# Fitting a minibinder to an HI0074 family protein

The surface covered by this 93-residue minibinder is mostly helical, with leucine, isoleucine and aromatic side chains among charged and polar ones. It belongs to a bacterial nucleotidyltransferase substrate binding protein of the HI0074 family.

Target sequence: MAIDRLQFYLKEAQNHVERLNDVLERLKPLYPLNTNKFNVLTSSQKDMLDTLAFRFSKLQDLLGSRIFREFLNHTGYITEGKTFLELLREIEKEGIIDIDTWSQFRKIRNLIAHDYPDELSEKIEAINFLIENAPVLIKVVEKIEDKAYR

Starting binder: SEEFDLSKYDFDKLGGLETGGEDSPADKELNKIIDDFLDFLEKNYTLPPAFRKELKAFIKKVAKDKIPTSREDRKDKMENLLDLIQDAVAEEQ

This is the structural model for those sequences.
């Protein structure tokens, strides 16, 4: 009996989605952050920001490294021998996410991996971007589930 | 880990991609950015022989889609796109 690899990875993605939704709800009163608000964050609030960044990065990595290819295979697209950039082109054609938006998300994920910019104002801007765009990334998961299984 | 520098290119010119044709000032600036970036990639990574032509077409298509209205946003879009491509190339090494 073949294991549905797309469904398997989507279950992992839903764990990230649940954590993202929880921290986004809790972070809502703080948005948008500015220097004054950032300087008075509690330890718990800093932990929520770390959770946001971690889960955003993990979800994006999972989408890019596993889910996009498995979704396209599910739709009947032949993914063998295709570059990741070719896969992104097909994902955009499916209406899942456009390449420009994905590129913006990869930039932020790379900034997180390098512990954000040294300048506080740039760090706060990146965090506000994450709060604004985590729902967009969550919607990508929903679109894939809907198109694959509805 | 090398980074491609966009500071020397004229992102005001790229606002003209929407209306300009082949060989317009906007098109020439875009081609300069793309050719310099592809030279950078070939210097830093091992690329298949046909890959340059395919990447150039890909970058041109994405860069000409939904052109931002501000110089800063045009530069940000290009930076994000080129970084995405460099990350993908590095992953395949």
């Amino acid at each position: 009996m073949a294991i549905d690899r797309l469904q398997f990875y989507l279950k992992e993605a839903q764990n990230h989605v649940e954590r993202l939704n929880d921290v986004l709800e809790r972070l809502k009163p703080l948005y948008p952050l500015n220097t004054n608000k950032f300087n008075v964050l509690t330890s718990s609030q800093k932990d929520m920001l770390d959770t946001l960044a971690f889960r955003f990065s993990k979800l994006q990595d999972l989408l890019g490294s596993r889910i996009f290819r498995e979704f396209l295979n599910h739709t009947g697209y032949i993914t063998e021998g295709k570059t990741f950039l070719e896969l992104l082109r097909e994902i955009e054609k499916e209406g899942i996410i456009d390449i420009d938006t994905w590129s913006q998300f990869r930039k932020i994920r790379n900034l997180i991996a390098h512990d954000y910019p040294d300048e506080l104002s740039e760090k706060i801007e990146a965090i506000n971007f994450l709060i604004e765009n985590a729902p967009v990334l969550i919607k990508v998961v929903e679109k894939i589930e809907d198109k694959a299984y509805r | 880990s090398e980074e491609f520098d966009l500071s020397k290119y004229d992102f005001d010119k790229l606002g003209g991609l929407e209306t300009g044709g082949e060989d317009s000032p906007a098109d020439k600036e875009l081609n300069k950015i793309i050719d310099d970036f592809l030279d950078f990639l070939e210097k830093n990574y091992t690329l298949p022989p046909a890959f340059r032509k395919e990447l150039k077409a890909f970058i041109k298509k994405v860069a000409k889609d939904k052109i931002p209205t501000s110089r800063e946003d045009r530069k940000d879009k290009m930076e994000n796109l080129l970084d995405l491509i460099q990350d993908a190339v590095a992953e395949e090494q």

All structures and binding effects described here are computed predictions rather than measurements. Each trial mutates the binder and is compared with the baseline, the best design so far.

## Helices 3 and 4 of the binder

What does reversing a charge on helix 3 with K61E do? Predicted affinity falls. Binder Lys61 has no steady partner on the target, and the variant cannot be placed reliably, so contacts do not explain the loss.

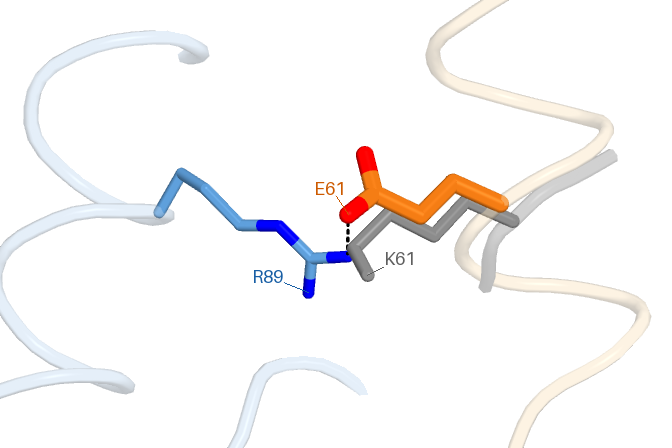
K61E beside target Arg89, with the old side chain gray, the new one orange and the target's residues blue. The close-ups each come from a single predicted structure, whose polar contacts are dashed; the description keeps to bonds found in a majority of the models.

How does F51Y+K77S+I85R, spanning both helices, fare? Predicted binding is much weaker. In the baseline, binder Phe51, Lys77 and Ile85 rest against target Thr83, Asp100 and Leu85, respectively. The variant has no dependable bound model. A charged arginine facing leucine is a plausible cost, but the three effects cannot be separated.

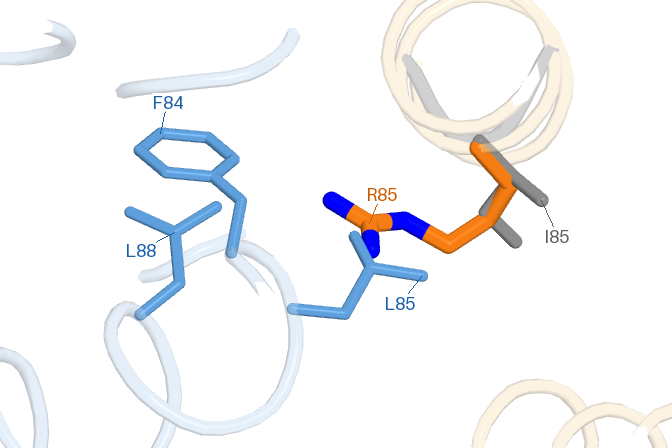
I85R overlaid on the baseline pose, with target Phe84, Leu85 and Leu88.

What follows from placing an acid on helix 4 with L81E? It is predicted to be strongly deleterious. Binder Leu81 only grazes target Ile99 and Ser103, yet the variant finds no convincing placement. Glutamate may be costly in partly nonpolar surroundings, where it would have to shed water.

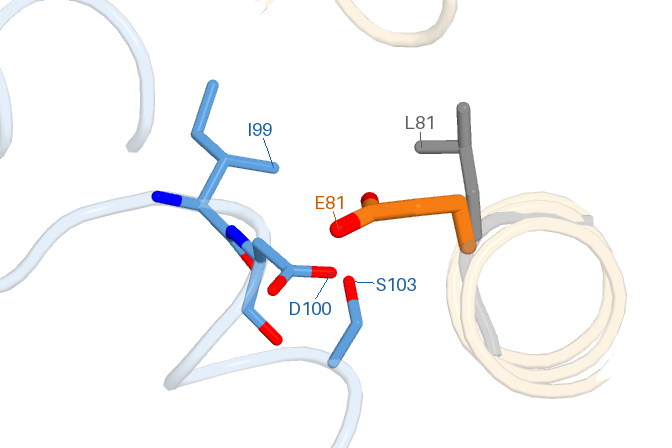
L81E overlaid on the baseline pose, with target Ile99, Asp100 and Ser103.

How does helix 4 respond to the aromatic ring of L84F? Predicted affinity falls sharply. Binder Leu84 nestles against target Leu85, Trp102 and Ser103, while the variant's position is uncertain. Both side chains are hydrophobic, so the larger, rigid ring probably has an unsuitable shape.

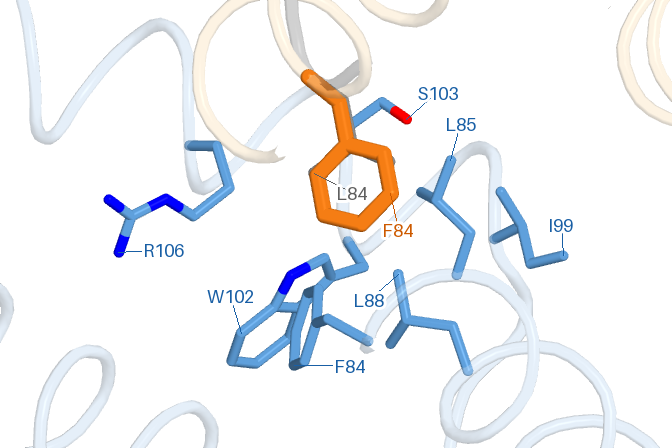
L84F overlaid on the baseline pose, with target residues including Leu85, Leu88, Trp102 and Ser103.

Does shortening an acid near the end of helix 4 with E92D matter? It is expected to hurt. Binder Glu92 just brushes target Thr83 and Phe84, and no reliable complex emerges with aspartate. Such faint contacts leave the cause unclear.

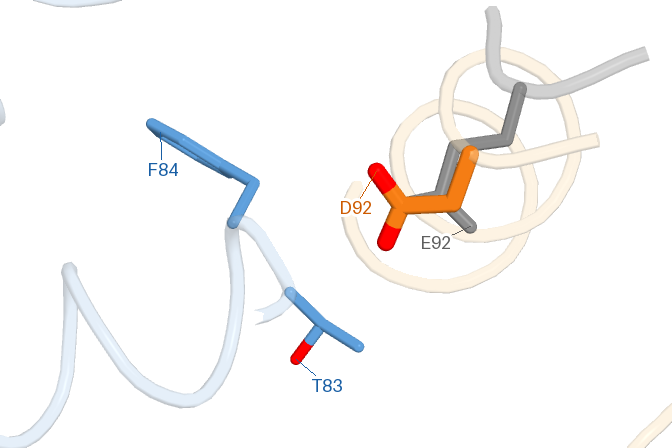
E92D with target Thr83 and Phe84.

What happens when L81A trims a leucine to a methyl group? It is predicted to weaken binding greatly. The variant cannot be positioned with confidence. Since binder Leu81 meets target Ile99 and Ser103 so lightly, its bulk may serve to support the binder's own packing. Added charge is evidently not the only way to lose ground here.

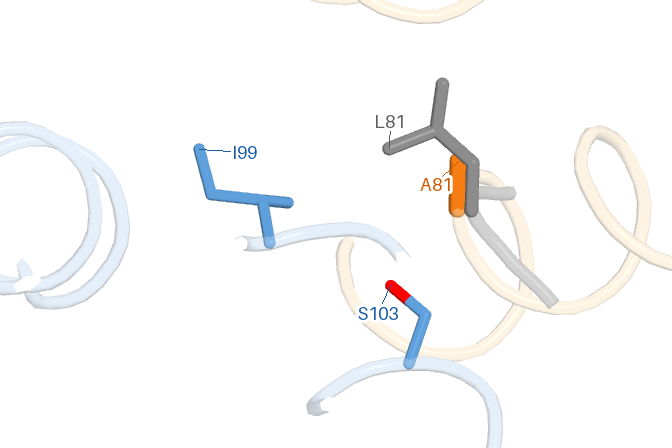
L81A overlaid on the baseline pose, with target Ile99 and Ser103.

What comes of exchanging one base for another with K77R? Predicted binding is weaker. Binder Lys77, on helix 4, lies against target Asp100. Arginine could in principle pair with that acid, but the variant has no trustworthy placement to explain the result.

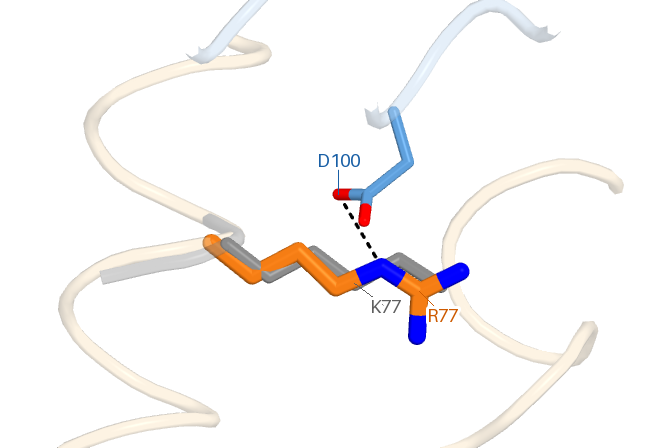
K77R with target Asp100.

How does V62H on helix 3 compare with the baseline? It is predicted to be neutral. Binder His62 leans on target Ile99 as valine does, and salt bridges appear from binder Lys77 to target Asp100 and from binder Asp87 to target Arg106. These extra contacts bring no clear net gain, so valine stays.

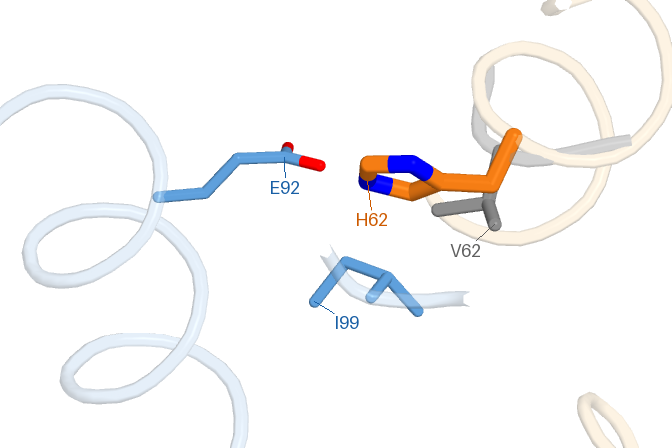
V62H with target Glu92 and Ile99.

And what does histidine do on helix 4, as L81H? Predicted affinity falls, though less than with glutamate or alanine. The variant's bound arrangement is unresolved. Histidine may supply some of the bulk of binder Leu81 without matching its nonpolar character. The starting design is still the baseline.

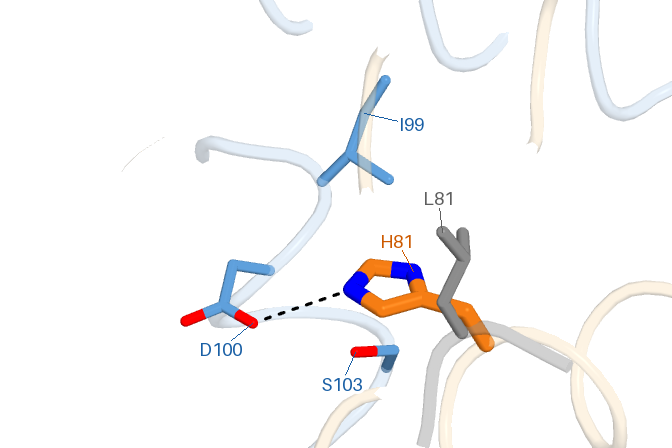
L81H with target Ile99, Asp100 and Ser103.

## Around target Leu85

What is the effect of adding two methyl groups on helix 4 with A88V? Predicted affinity rises sharply, and this variant becomes the baseline. Binder Val88 touches target Leu85 just as alanine does, but its branched side chain probably fills the space more snugly. Elsewhere, binder Phe58 gains contact with target Arg89, and binder Lys77 and Asp87 form salt bridges with target Asp100 and Arg106. Those bridges also appear with the neutral V62H, so they are unlikely to explain the gain alone.

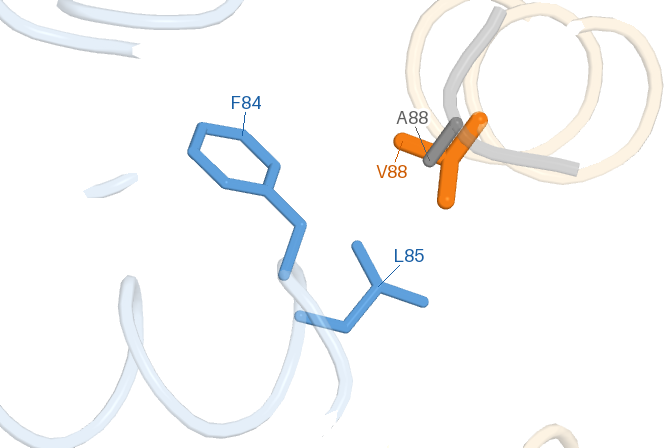
A88V with target Phe84 and Leu85.

How do three hydroxyl-bearing residues on helix 3, F58Y+K61Y+V62S, perform? The set is predicted to weaken binding. Binder Phe58 contacts target Leu85, Arg89 and Ile99; tyrosine keeps the first two and hydrogen-bonds to the backbone of that leucine, but loses the isoleucine. Binder Tyr61 lies against target Arg89 without lysine's like charge. Binder Ser62 only skims that arginine, giving up valine's contact with target Ile99. Although binder Leu84 and Val88 gain contacts with target Leu85 and Phe84, respectively, lost hydrophobic packing on target Ile99 may outweigh them.

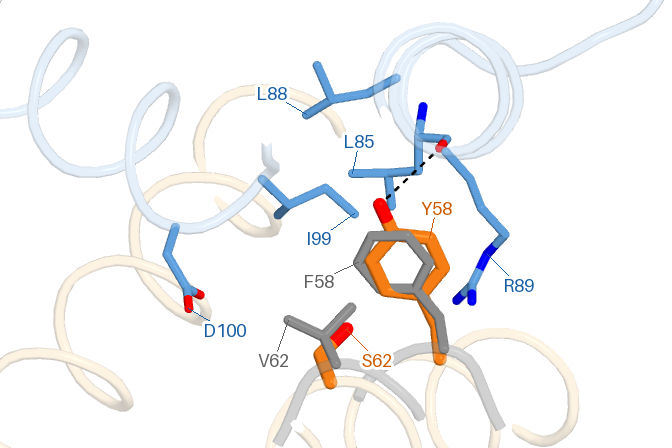
F58Y+V62S with target residues including Leu85, Arg89 and Ile99.

What does F58V+K77A+L84K do across the two helices? It is expected to hurt badly. In the baseline, binder Phe58 spans target Leu85, Arg89 and Ile99, binder Lys77 pairs with target Asp100, and binder Leu84 meets target Trp102. No credible complex emerges for the variant. A smaller hydrophobic side chain, a removed salt bridge and a charge in a nonpolar site could each contribute.

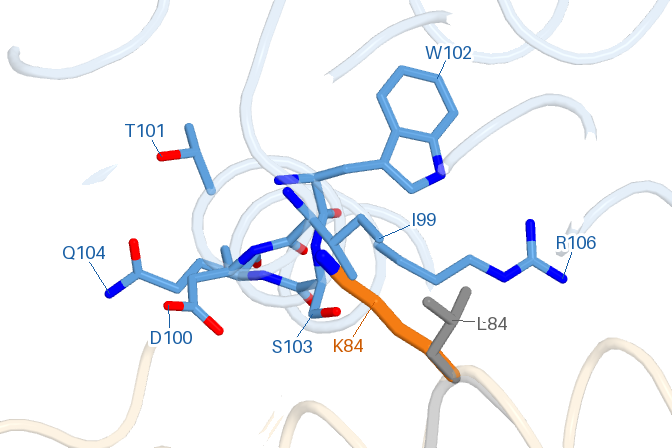
L84K overlaid on the baseline pose, with target residues including Ile99, Trp102 and Ser103.

## Around target Arg89, Glu92 and Ile99

Where does A57S+D65K+D83V leave the design? Predicted binding is stronger, and all three mutations join A88V in the baseline. In a binder loop, Asp65 sits near the like-charged target Glu92, whereas Lys65 forms a salt bridge with it. Binder position 57 has no steady target contact before or after, and binder Val83 gains only a glancing one with target Asn110. Binder Glu54 also hydrogen-bonds to target Thr83 while nearing target Glu86, and binder Leu84 shifts from target Trp102 to Leu88. Turning repulsion into attraction is an appealing explanation, but no variant isolates it.

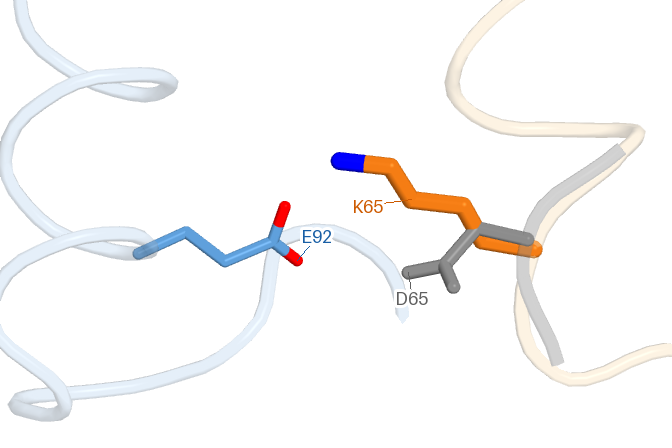
D65K with target Glu92.

What results from E54H+F58K+D87T? Predicted affinity falls steeply. The mutations replace binder Glu54, which bonds to target Thr83, the ring of binder Phe58, and binder Asp87, which links to target Arg106 and Asn110. The variant's placement is uncertain. Lysine would plausibly suit neither the nonpolar target Leu85 and Ile99 nor the positive target Arg89, though the polar losses may matter too.

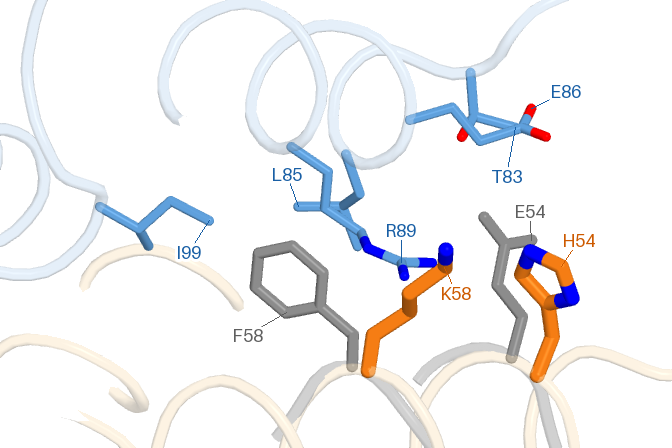
E54H+F58K overlaid on the baseline pose, with target Thr83, Leu85, Glu86, Arg89 and Ile99.

How does F58W+K61R+V83A, which keeps each side chain's chemical class, turn out? It is predicted to be highly deleterious. Binder Trp58 retains phenylalanine's partners and adds a hydrogen bond to target Glu92. Binder Arg61 scarcely reaches target Arg89, and binder position 83 trades a faint contact with target Asn110 for one with Arg106. Binder Phe51 and Leu84 gain packing, but binder Glu54, Glu79 and Asn80 lose their links to target Thr83, Lys107 and Gln104, respectively. The larger ring may shift the binder's seating, although no single mutation can be blamed.

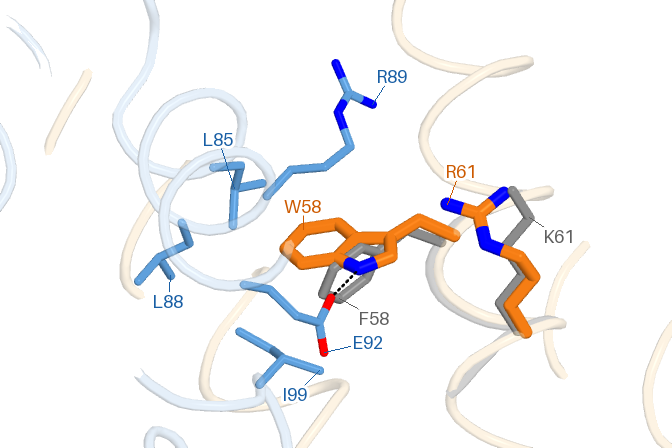
F58W+K61R with target Leu85, Leu88, Arg89, Glu92 and Ile99, the old binder overlaid on the new pose.

What does F58Y do on its own? Predicted binding is weaker. Binder Tyr58 again hydrogen-bonds to the backbone of target Leu85 and loses target Ile99. Binder Leu84 gains packing, but the bond from binder Glu54 to target Thr83 and the bridge from binder Asp87 to target Arg106 disappear. Accommodating the hydroxyl seems to cost more than its hydrogen bond returns.

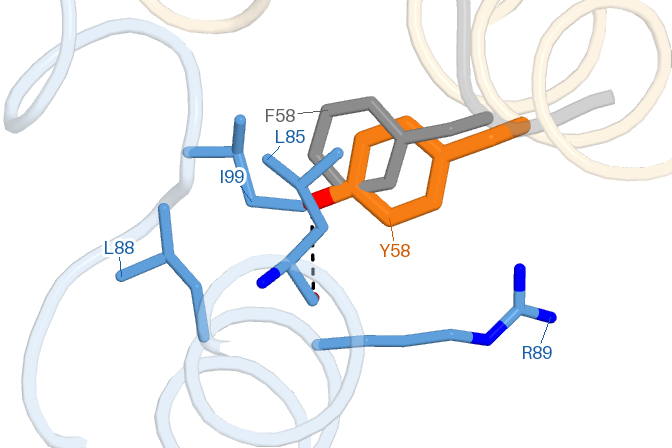
F58Y with target Leu85, Leu88, Arg89 and Ile99.

What does a short acid on helix 3, K61D, bring? It is predicted to be beneficial and is carried into the baseline. Binder Lys61 lies against target Arg89, positive beside positive, while Asp61 forms a salt bridge there. Binder Glu54 also settles against target Thr83. Charge alone cannot be the whole story, because K61E lowers predicted affinity in the starting design. Side-chain length may matter, or the intervening mutations may bring this position into steady reach of the arginine.

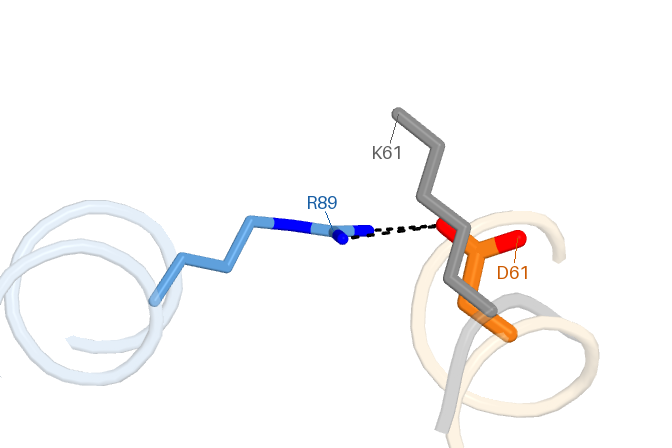
K61D with target Arg89.

How does L81H behave in this baseline? Predicted affinity falls again, so leucine stays. Binder Leu81 only brushes target Ser103, whereas histidine presses against target Ile99, Asp100 and Ser103 and hydrogen-bonds to the latter two. Meanwhile, binder Ile85 loses contact with target Leu85. The new bonds may not repay the cost of burying a polar ring and disturbing nearby packing.

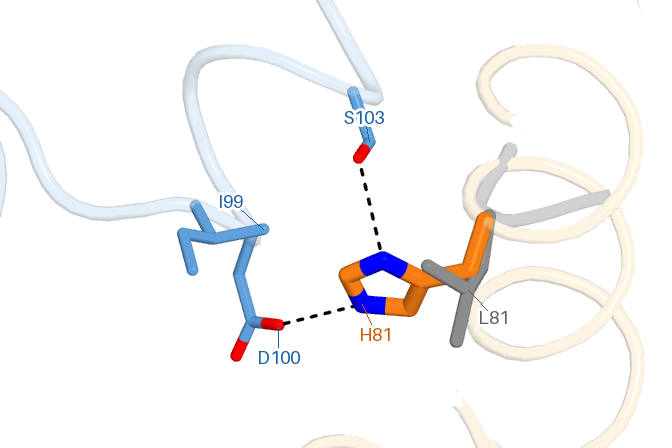
L81H with target Ile99, Asp100 and Ser103.

## The whole interface

The best design carries A57S+K61D+D65K+D83V+A88V. Its interface is modelled with confidence, and its predicted binding is much stronger than that of the start.

Final binder: SEEFDLSKYDFDKLGGLETGGEDSPADKELNKIIDDFLDFLEKNYTLPPAFRKELKSFIKDVAKKKIPTSREDRKDKMENLLVLIQDVVAEEQ

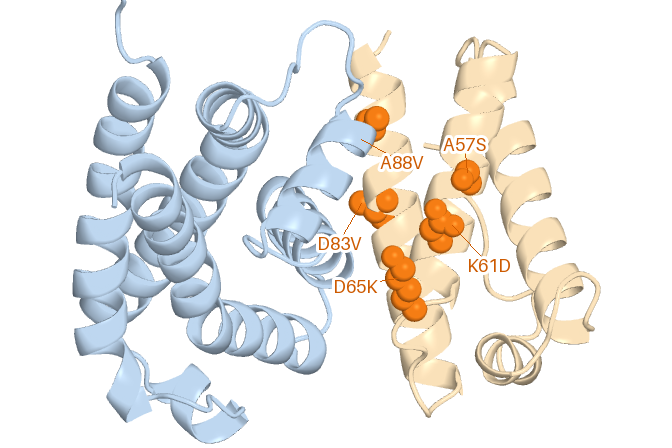
The final complex, with the target pale blue, the binder pale orange and side chains that differ from the start as orange spheres.

The predictions favor a closely fitted hydrophobic center: binder Phe58 across target Leu85, Arg89 and Ile99, binder Leu84 against target Leu88, Trp102 and Ser103, and binder Ile85 and Val88 on target Leu85. Binder position 62 accepts valine or histidine against target Ile99, and binder position 81 prefers leucine despite its slight contact.

Around that center, they favor complementary charges. Binder Asp61 and Asp87 pair with target Arg89 and Arg106, binder Lys66 and Lys77 with target Asp98 and Asp100, and binder Glu79 with target Lys107. Binder Lys65 removes a like charge near target Glu92, though its salt bridge is not among the final model's contacts.

The predictions argue against an aromatic ring at binder position 84, small or polar residues at 81, tyrosine at 58 and arginine at 77. Combined mutations also cast doubt on tryptophan at 58 and on positive charges at 58, 84 or 85. At this surface, they favor keeping nonpolar packing intact over adding hydrogen bonds at its expense.